Designing an antibody Fv against an archaeal DUF424 family protein

The target is a DUF424 family protein from Archaea, possibly a single domain of it: MIYVKYHKDVIAMCDEDLIGKKFEDSDRQLEISERFYKGELVSEEEAVDILKKGENMNLVGEEVISLALKEKIINEQDVIKIGGVKHAQIYSVA

The starting Fv, with its heavy and light chains each numbered sequentially, is: VH: EVQLVQSGGDLVQPGGSLRLSCAVSGFDFELNPMTWVRQAPGRGLEWVSLILFEVLTVYADSVKGRFTISRDNSKNTLYLQMNSLRVEDTAVYYCARAVLHRRPHVSFDYWGQGTLVTVSS VL: DIQMTQSPSALSASVGDRVTITCQASQDINTYLNWYQQKPGKAPKLLIYDASKLQTGVPSRFSGGGSGTDFTFTISSLQPEDIATYYCHQSSGYRNTFGQGTKVELK

Modelled complex:
Amino acid sequence: MIYVKYHKDVIAMCDEDLIGKKFEDSDRQLEISERFYKGELVSEEEAVDILKKGENMNLVGEEVISLALKEKIINEQDVIKIGGVKHAQIYSVA
Amino acid sequence: EVQLVQSGGDLVQPGGSLRLSCAVSGFDFELNPMTWVRQAPGRGLEWVSLILFEVLTVYADSVKGRFTISRDNSKNTLYLQMNSLRVEDTAVYYCARAVLHRRPHVSFDYWGQGTLVTVSS
Amino acid sequence: DIQMTQSPSALSASVGDRVTITCQASQDINTYLNWYQQKPGKAPKLLIYDASKLQTGVPSRFSGGGSGTDFTFTISSLQPEDIATYYCHQSSGYRNTFGQGTKVELK
Repeated sequence: MIYVKYHKDVIAMCDEDLIGKKFEDSDRQLEISERFYKGELVSEEEAVDILKKGENMNLVGEEVISLALKEKIINEQDVIKIGGVKHAQIYSVA
Repeated sequence: EVQLVQSGGDLVQPGGSLRLSCAVSGFDFELNPMTWVRQAPGRGLEWVSLILFEVLTVYADSVKGRFTISRDNSKNTLYLQMNSLRVEDTAVYYCARAVLHRRPHVSFDYWGQGTLVTVSS
Repeated sequence: DIQMTQSPSALSASVGDRVTITCQASQDINTYLNWYQQKPGKAPKLLIYDASKLQTGVPSRFSGGGSGTDFTFTISSLQPEDIATYYCHQSSGYRNTFGQGTKVELK
């Protein structure tokens, strides 16, 4: 399942099992803070609906990134990997 | 109006510490990435660090392990904690607002006025 | 780190001249490149983002182009107020590198 939290101008989404963890490589640190990511816990079907409607999204984890790639919300170029964890940040082009 | 007001610049000895502050107004600070960029006297721009929300921090190799970027969203303030300062860290330090684009990249659209840090014995 | 090589390091031109500055990345950075103008004693000003997109409020005589490793910045008709140092900036993967700068002077 996937955590979803609504902020004013961004929707934060992460895989359930990543919450509260920190990942890093030589010069980058990725923190999956409860404050930013821990909101409503949703199914994959619900997550897909949210991905299709979101204007700005911050996505972390293999599950949510795979859904976004499958639905063509993002492409492989939008994904970076930090400490073995996939992350994408997107916003709509208006 | 968007404003970035910097403070904390000083003269310090090598090995010393200093904390720079960048107080912001006129935009939703919590939702924007922020960055530090420095410029040694008579030299070009050098990126120092970036923070995306409270999630991702990135450092230039020259400062990794010595500098820490942080933010306090309740005070609308960006910080740069500089430890183990060296003479080559002497520069004007700018804070800037970053704008996220669709791809994983940013541009820096509003800049603070700059603050001078001098490291010498 | 991705290195950015900017050319030329300095140039002189007359008012009305077309000015071209180039920037080369050490690896493919897609269109993740910006251009800034900086006048002495002032903070830099963003002119072009995403290689070719004009920042709001920037005159249309400024333009940018390119993708991958080779990028250009053009002033179609140089004005006296365009005398400044110009920098390219790459931001791929949230790592950032500036070119060394190009000083533009009046002839």

All structures and outcomes here come from prediction rather than measurement, and real binding may differ.

Does heavy Leu56Trp disrupt the binder's association with the target? Yes, the predicted association is severely disrupted. In CDR-H2, heavy Leu56 rests against the target's Ile82, a pairing of two aliphatic side chains. With tryptophan, the complex has no reliable placement, which suggests the rigid double ring is too bulky here. The starting design remains the parent sequence.

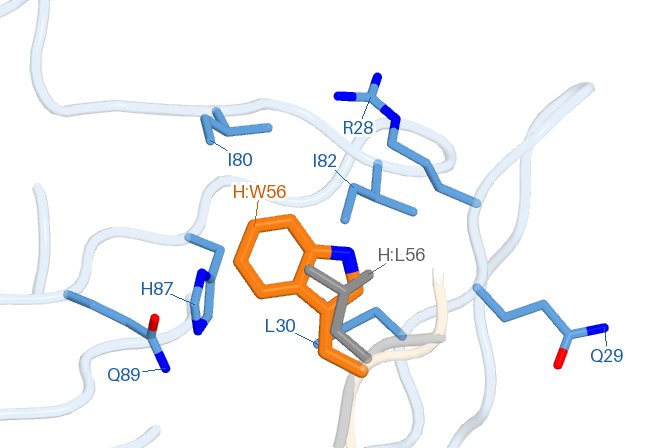
Heavy Leu56Trp near the target's Leu30, Ile82 and His87, with the old side chain gray, the new one orange and target residues blue. Dashes in these pictures mark polar contacts in a single prediction; the text counts only contacts that most of the models share.

Would heavy Phe53Trp with light Tyr94Phe strengthen the grip? No, the modelled grip is far weaker. Heavy Phe53 in CDR-H2 nestles against the target's Val10, Phe36 and Gln89, while light Tyr94 in CDR-L3 touches the target's Ile80. Enlarging one ring and removing the other's hydroxyl leaves the binding pose uncertain, and we cannot say which mutation is responsible.

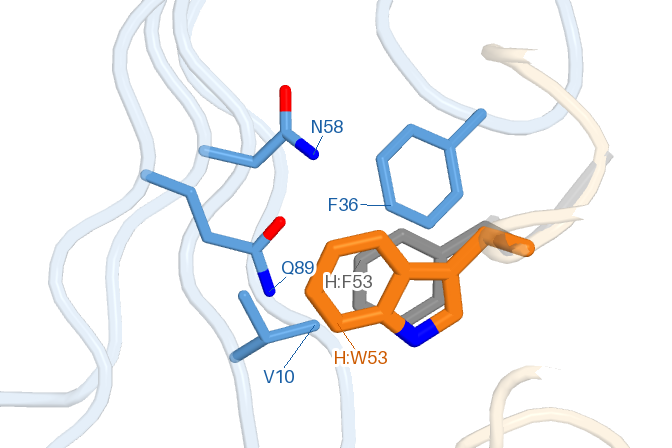
Heavy Phe53Trp beside the target's Val10, Phe36 and Gln89.

A quick check on light Tyr94Leu: gain, loss, or wash? A predicted loss. Leucine still touches the target's Ile80, but in CDR-H3, heavy Arg102 loses its hydrogen bond to the backbone of the target's Ile73, and heavy Pro104 leaves the target's Asp78 and Ile80. The tyrosine ring may help support that neighboring loop.

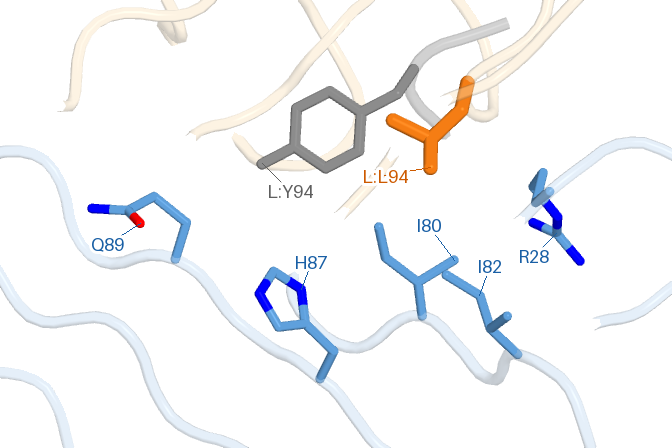
Light Tyr94Leu near the target's Ile80 and Ile82.

Does heavy Arg103Asn disrupt association? No, the prediction is that it strongly promotes it. The CDR-H3 arginine forms a salt bridge with the target's Asp78 and a hydrogen bond to its Gln77. Asparagine instead bonds to the backbone of Asp78 and lies against that residue, Ala88 and Gln89. Heavy Leu31 and Leu52 also pick up the target's Tyr91 and Gln89, respectively, although heavy Asp28 loses its salt bridge to the target's Lys8. A short, neutral amide probably lets the loop settle closer to the target's strand. This becomes the parent sequence.

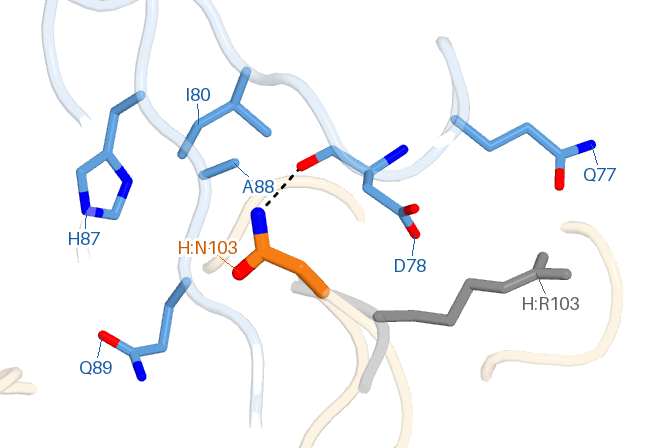
Heavy Arg103Asn among the target's Gln77, Asp78, Ala88 and Gln89.

Would heavy Val58Leu tighten the hold? No, it is expected to loosen it. Both side chains lean on the target's Arg28 from CDR-H2, but with leucine, light Arg95 no longer lies against the target's Asp27. The extra length may disturb this corner, though the contacts offer little further explanation.

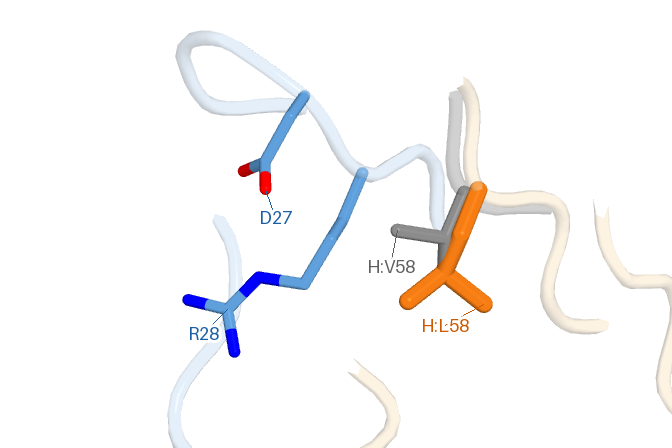
Heavy Val58Leu beside the target's Asp27 and Arg28.

What about heavy Phe53Tyr with heavy Arg102Gly: gain, loss, or wash? A computed gain. Tyrosine keeps the ring's contacts with the target's Val10, Phe36 and Gln89. Heavy Arg102 only grazes the target's Gln77 and Asp78 by now, so glycine sacrifices little and may free the loop. The salt bridge from heavy Asp28 to the target's Lys8 returns, while heavy Asn103 loses its bond to the backbone of the target's Asp78. We cannot divide the credit, and both mutations enter the parent sequence.

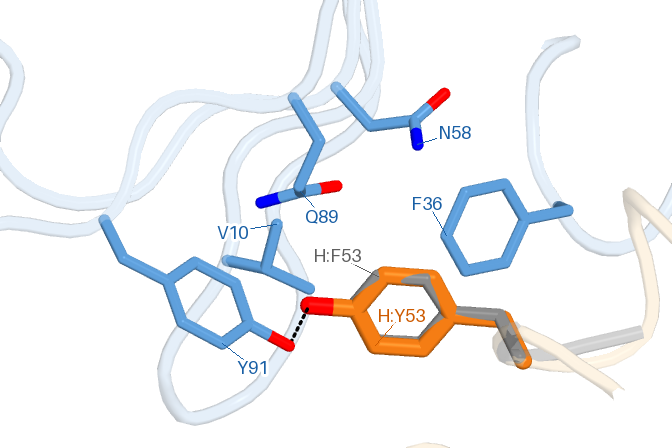
Heavy Phe53Tyr against the target's Val10, Phe36 and Gln89.

Do heavy Tyr53Gln and heavy Leu56Asn disrupt association? Yes, severely, according to the prediction. The ring touching the target's Val10, Phe36 and Gln89 and the leucine touching its Ile82 both become polar amides, and no dependable pose emerges. Losing so much nonpolar surface from CDR-H2 is a plausible cause, though either mutation could dominate.

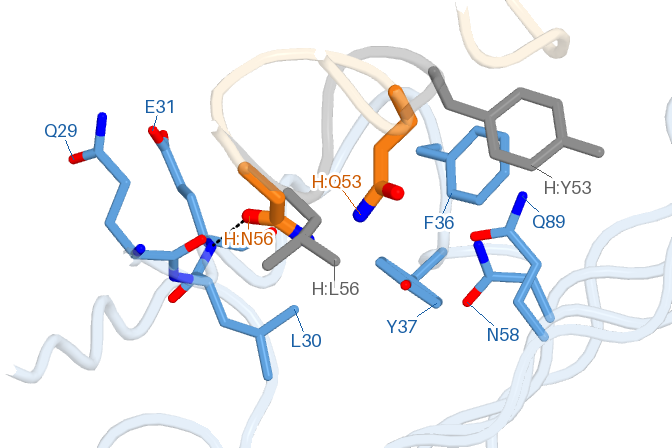
Heavy Tyr53Gln and Leu56Asn near the target's Leu30, Phe36, Tyr37 and Gln89.

Would heavy His101Ala with heavy Pro104Met strengthen the grip? Yes, it strengthens predicted binding. In CDR-H3, the histidine has no lasting contact, and alanine merely brushes the target's Tyr91. The proline touches only the target's Ile80, whereas methionine spreads across Asp78, Ile80, Ala88 and Gln89 and makes a backbone-to-backbone hydrogen bond with Gln89. Proline lacks a backbone NH, so replacing it offers a donor as well as a flexible nonpolar side chain. That may explain the gain, although this round does not isolate it. Both mutations are carried forward.

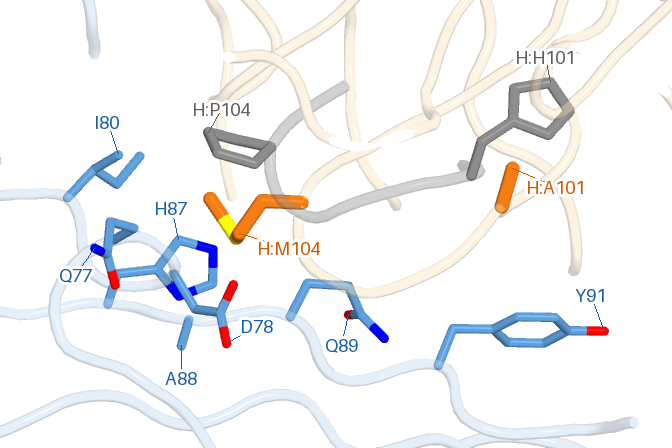
Heavy Pro104Met and His101Ala near the target's Ile80, Ala88, Gln89 and Tyr91.

Now heavy Gly102Lys with heavy Asn103Arg: gain, loss, or wash? A loss in the model. Lysine, like glycine, only skims the target. In the current parent sequence, heavy Asn103 hydrogen-bonds to the target's Asp78 and the backbone of its Tyr91, and touches its Ile90. Arginine restores the salt bridge to Asp78 but gives up the other two partners, and heavy Met104 leaves the target's Asp78, Ile80 and Ala88. The charge pair apparently cannot repay the loss of close fit.

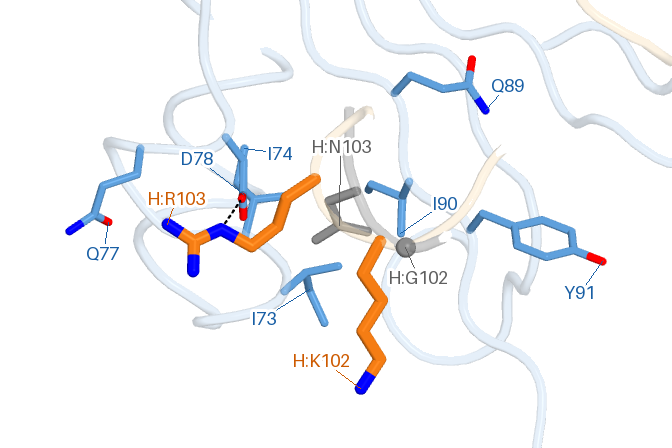
Heavy Asn103Arg and Gly102Lys near the target's Asp78, Ile90 and Tyr91.

Do heavy Val55Tyr and heavy Leu100Pro disrupt association? Yes, modelled association suffers greatly. Heavy Val55 in CDR-H2 touches the target's Phe36 and Tyr37 and pairs backbones with its Glu31. Tyrosine keeps all this, reaches the target's Leu30 and His87, and hydrogen-bonds to its Asn58. Meanwhile, proline in CDR-H3 keeps the leucine's contact with the target's Tyr91 but drops Gln89, and heavy Glu54 loses its bond to the target's Ser33. Crowding or a stiffened loop could outweigh the added contacts.

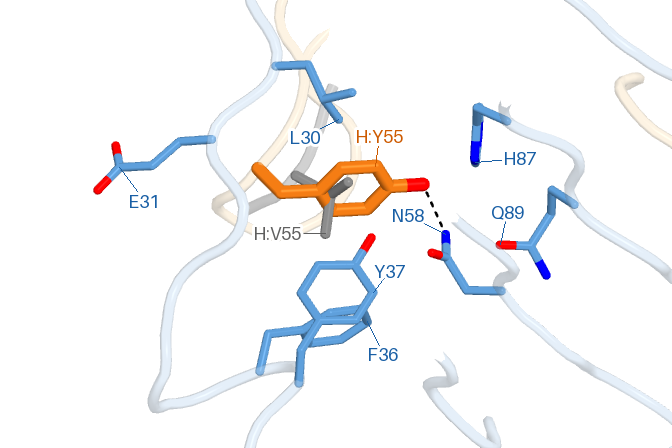
Heavy Val55Tyr among the target's Leu30, Phe36, Tyr37, Asn58 and His87.

Would heavy Asn103Tyr with light Tyr94Leu improve the hold? No, the predicted hold weakens. The new tyrosine touches the target's Ile74, Asp78 and Ile90 and bonds to the backbone of Ile73, but lacks asparagine's bonds to Asp78 and Tyr91. Light residue 94 goes from touching the target's Gln89 to having no stable partner. Since that leucine is also unfavorable alone, we cannot simply blame the tyrosine.

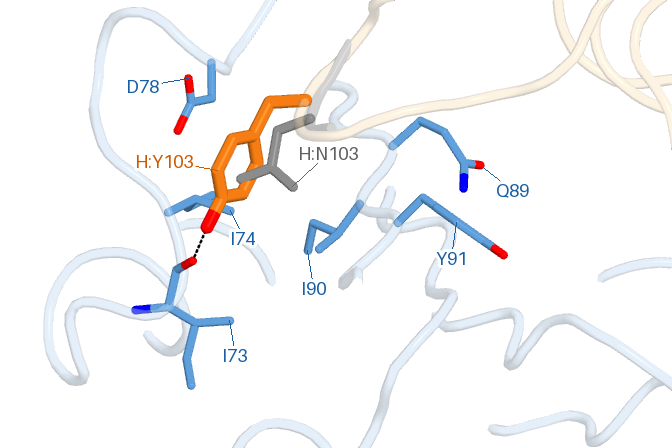
Heavy Asn103Tyr near the target's Ile73, Ile74, Asp78 and Ile90.

Take heavy Leu52Ile with heavy Val55Gly: gain, loss, or wash? An expected loss. In CDR-H2, isoleucine gives up the leucine's contact with the target's Gln89 and hardly reaches its Asn58. Glycine preserves the backbone bond to the target's Glu31 but has no side chain to cover Phe36 and Tyr37. Heavy Leu56 finds the target's Leu30 and His87, apparently without making up the difference.

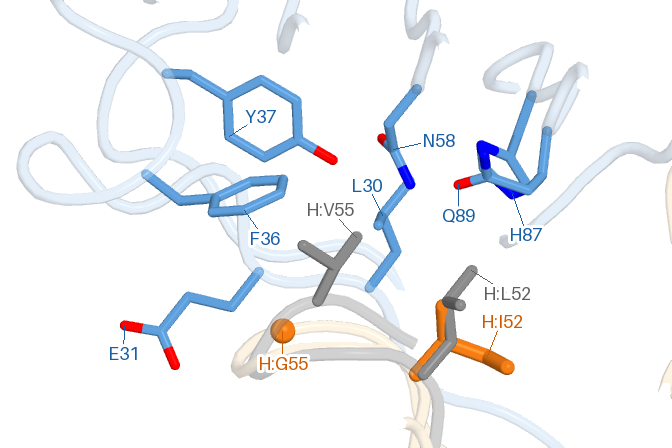
Heavy Val55Gly and Leu52Ile near the target's Glu31, Phe36, Tyr37 and Gln89.

Do heavy Leu56Glu and heavy Asn103Lys disrupt association? Yes, the computed disruption is large. Glutamate still touches the target's Ile82 and adds a hydrogen bond to His87, but placing a charge against a nonpolar residue is probably costly. Lysine forms a salt bridge with the target's Asp78 and bonds to the backbone of Ile73, while abandoning Ile90 and Tyr91. Heavy Glu54 also loses the target's Ser33 and Phe36. Either mutation may be at fault.

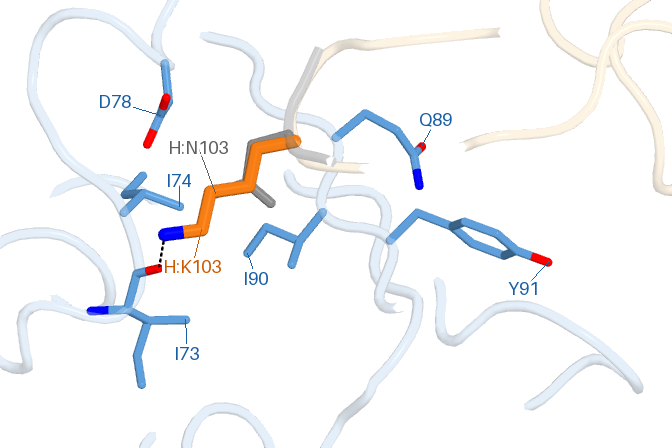
Heavy Asn103Lys near the target's Ile73, Asp78, Ile90 and Tyr91.

Would heavy Leu31Val with light Gly93Ile strengthen the grip? No, predicted binding stays roughly where it is. Valine in CDR-H1 touches the target's Lys8 and Asp9 just as leucine does. In CDR-L3, glycine scarcely meets the target's Ile80, and isoleucine finds no steady partner. These positions seem to tolerate the swaps, and the parent sequence is unchanged.

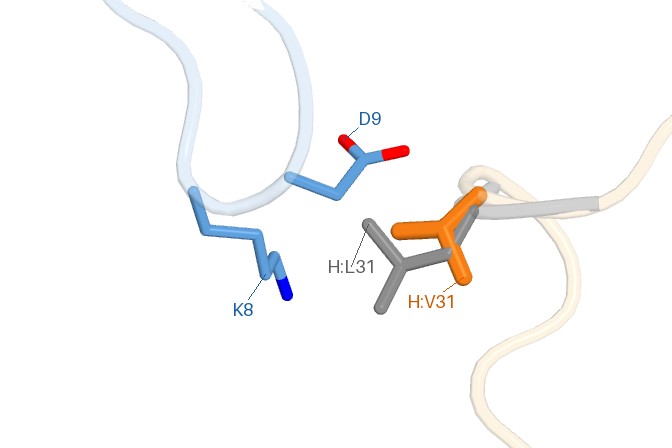
Heavy Leu31Val beside the target's Lys8 and Asp9.

And heavy Val55Leu with heavy Thr57Glu: gain, loss, or wash? A large predicted loss. Leucine keeps the target's Tyr37 and reaches its Leu30, Val60 and His87, but leaves Phe36. Glutamate retains the backbone pairing with the target's Gln29 while losing threonine's additional hydrogen bond to it. Heavy Glu54 slips off the target's Phe36 too. Valine and threonine, both branched near the backbone, favor extended strands and may hold CDR-H2 in a better shape.

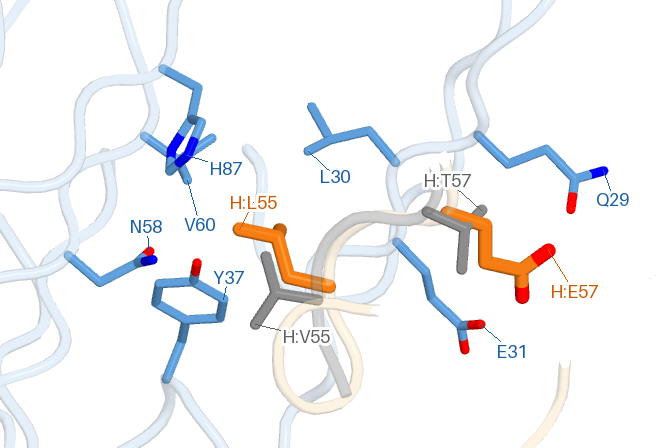
Heavy Val55Leu and Thr57Glu near the target's Gln29, Leu30, Tyr37 and His87.

Do heavy Glu54Val and heavy Met104Tyr disrupt association? Yes, the model predicts severe disruption. Valine keeps the target's Phe36 but forfeits glutamate's salt bridge to Arg35 and hydrogen bond to Ser33. Tyrosine makes hydrogen bonds along the target's His87, Ala88 and Gln89, yet loses Asp78, as does the hydrogen bond from heavy Asn103. Removing a well-matched charge is a plausible cause, even with heavy Glu30 now pairing with the target's Arg35, but the larger ring may also contribute.

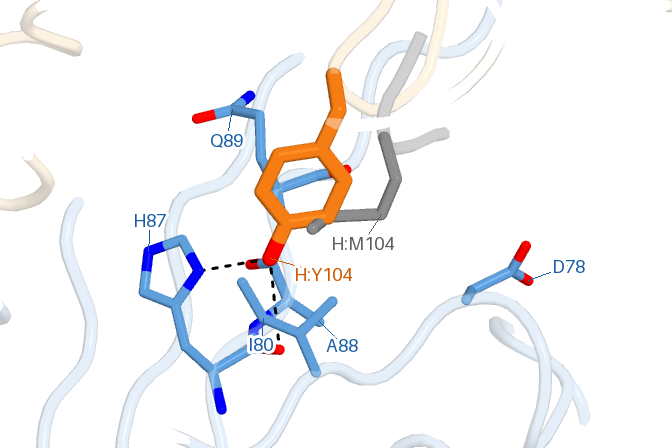
Heavy Met104Tyr beside the target's Ile80, His87, Ala88 and Gln89.

Would heavy Tyr53Trp strengthen the grip? No, the expected grip is far weaker. Tryptophan keeps tyrosine's contacts with the target's Val10 and Phe36 and adds Asn58 and Gln89. However, heavy Leu31, Leu52 and Glu54 lose the target's Asp9, Gln89 and Phe36, respectively. The larger ring seems to displace its neighbors, which may also explain the earlier result with tryptophan here.

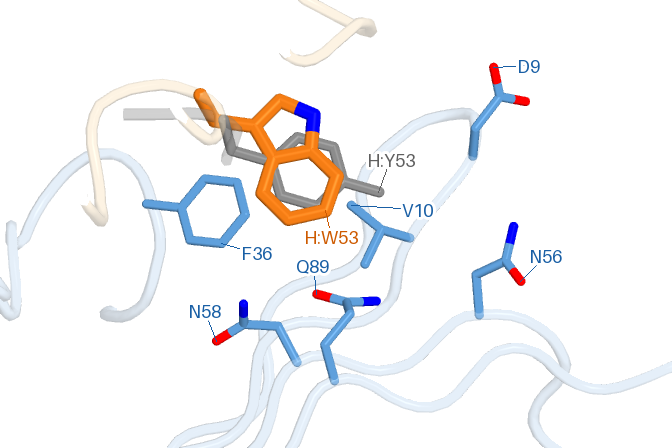
Heavy Tyr53Trp among the target's Val10, Phe36, Asn58 and Gln89.

The best design overall carries heavy Phe53Tyr, His101Ala, Arg102Gly, Arg103Asn and Pro104Met, with the light chain unchanged. It is predicted to bind far better than the start, through a confidently modelled interface, and its sequence is: VH: EVQLVQSGGDLVQPGGSLRLSCAVSGFDFELNPMTWVRQAPGRGLEWVSLILYEVLTVYADSVKGRFTISRDNSKNTLYLQMNSLRVEDTAVYYCARAVLAGNMHVSFDYWGQGTLVTVSS VL: DIQMTQSPSALSASVGDRVTITCQASQDINTYLNWYQQKPGKAPKLLIYDASKLQTGVPSRFSGGGSGTDFTFTISSLQPEDIATYYCHQSSGYRNTFGQGTKVELK

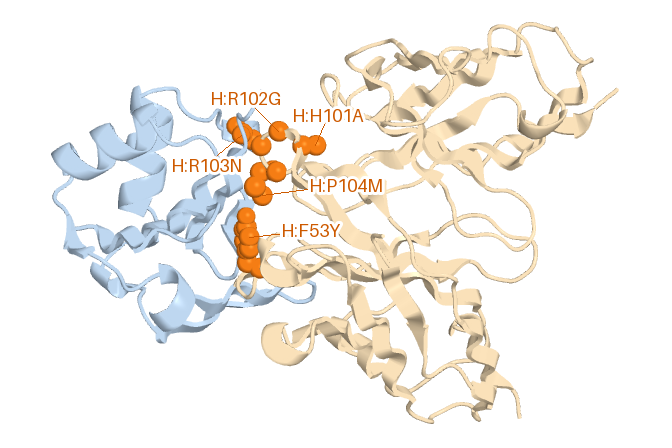
The whole final complex, with the target pale blue, the binder pale orange and the side chains that differ from the start as orange spheres.

So what does this target want? The predictions favor a CDR-H2 whose backbone pairs with the target's Asp27, Gln29 and Glu31 through heavy Tyr59, Thr57 and Val55. Against the target's Val10 and Phe36, they favor a single aromatic ring at heavy 53. Heavy 54 is best left as glutamate for the target's Ser33 and Arg35, heavy 55 as valine for its Phe36 and Tyr37, heavy 56 as leucine for its Ile82, and heavy 58 as valine for its Arg28.

In CDR-H3, the predictions favor small residues at heavy 101 and 102, a short neutral amide at heavy 103, and a flexible nonpolar side chain at heavy 104, fitting along the target's Asp78, Ile80 and the strand from Ala88 to Tyr91. Heavy Leu100 and light Tyr94 add support at the target's Gln89, while heavy Asp28 and light Arg95 supply opposite charges for its Lys8 and Asp27.

The predictions argue against tryptophan at heavy 53 or 56, leucine at heavy 58 or light 94, and a long cation at heavy 103 merely to reach the target's Asp78. More tentatively, because these mutations come in pairs, they discourage polar residues at heavy 56 and resizing heavy 55. Throughout, they favor side chains that fit while preserving their neighbors' contacts.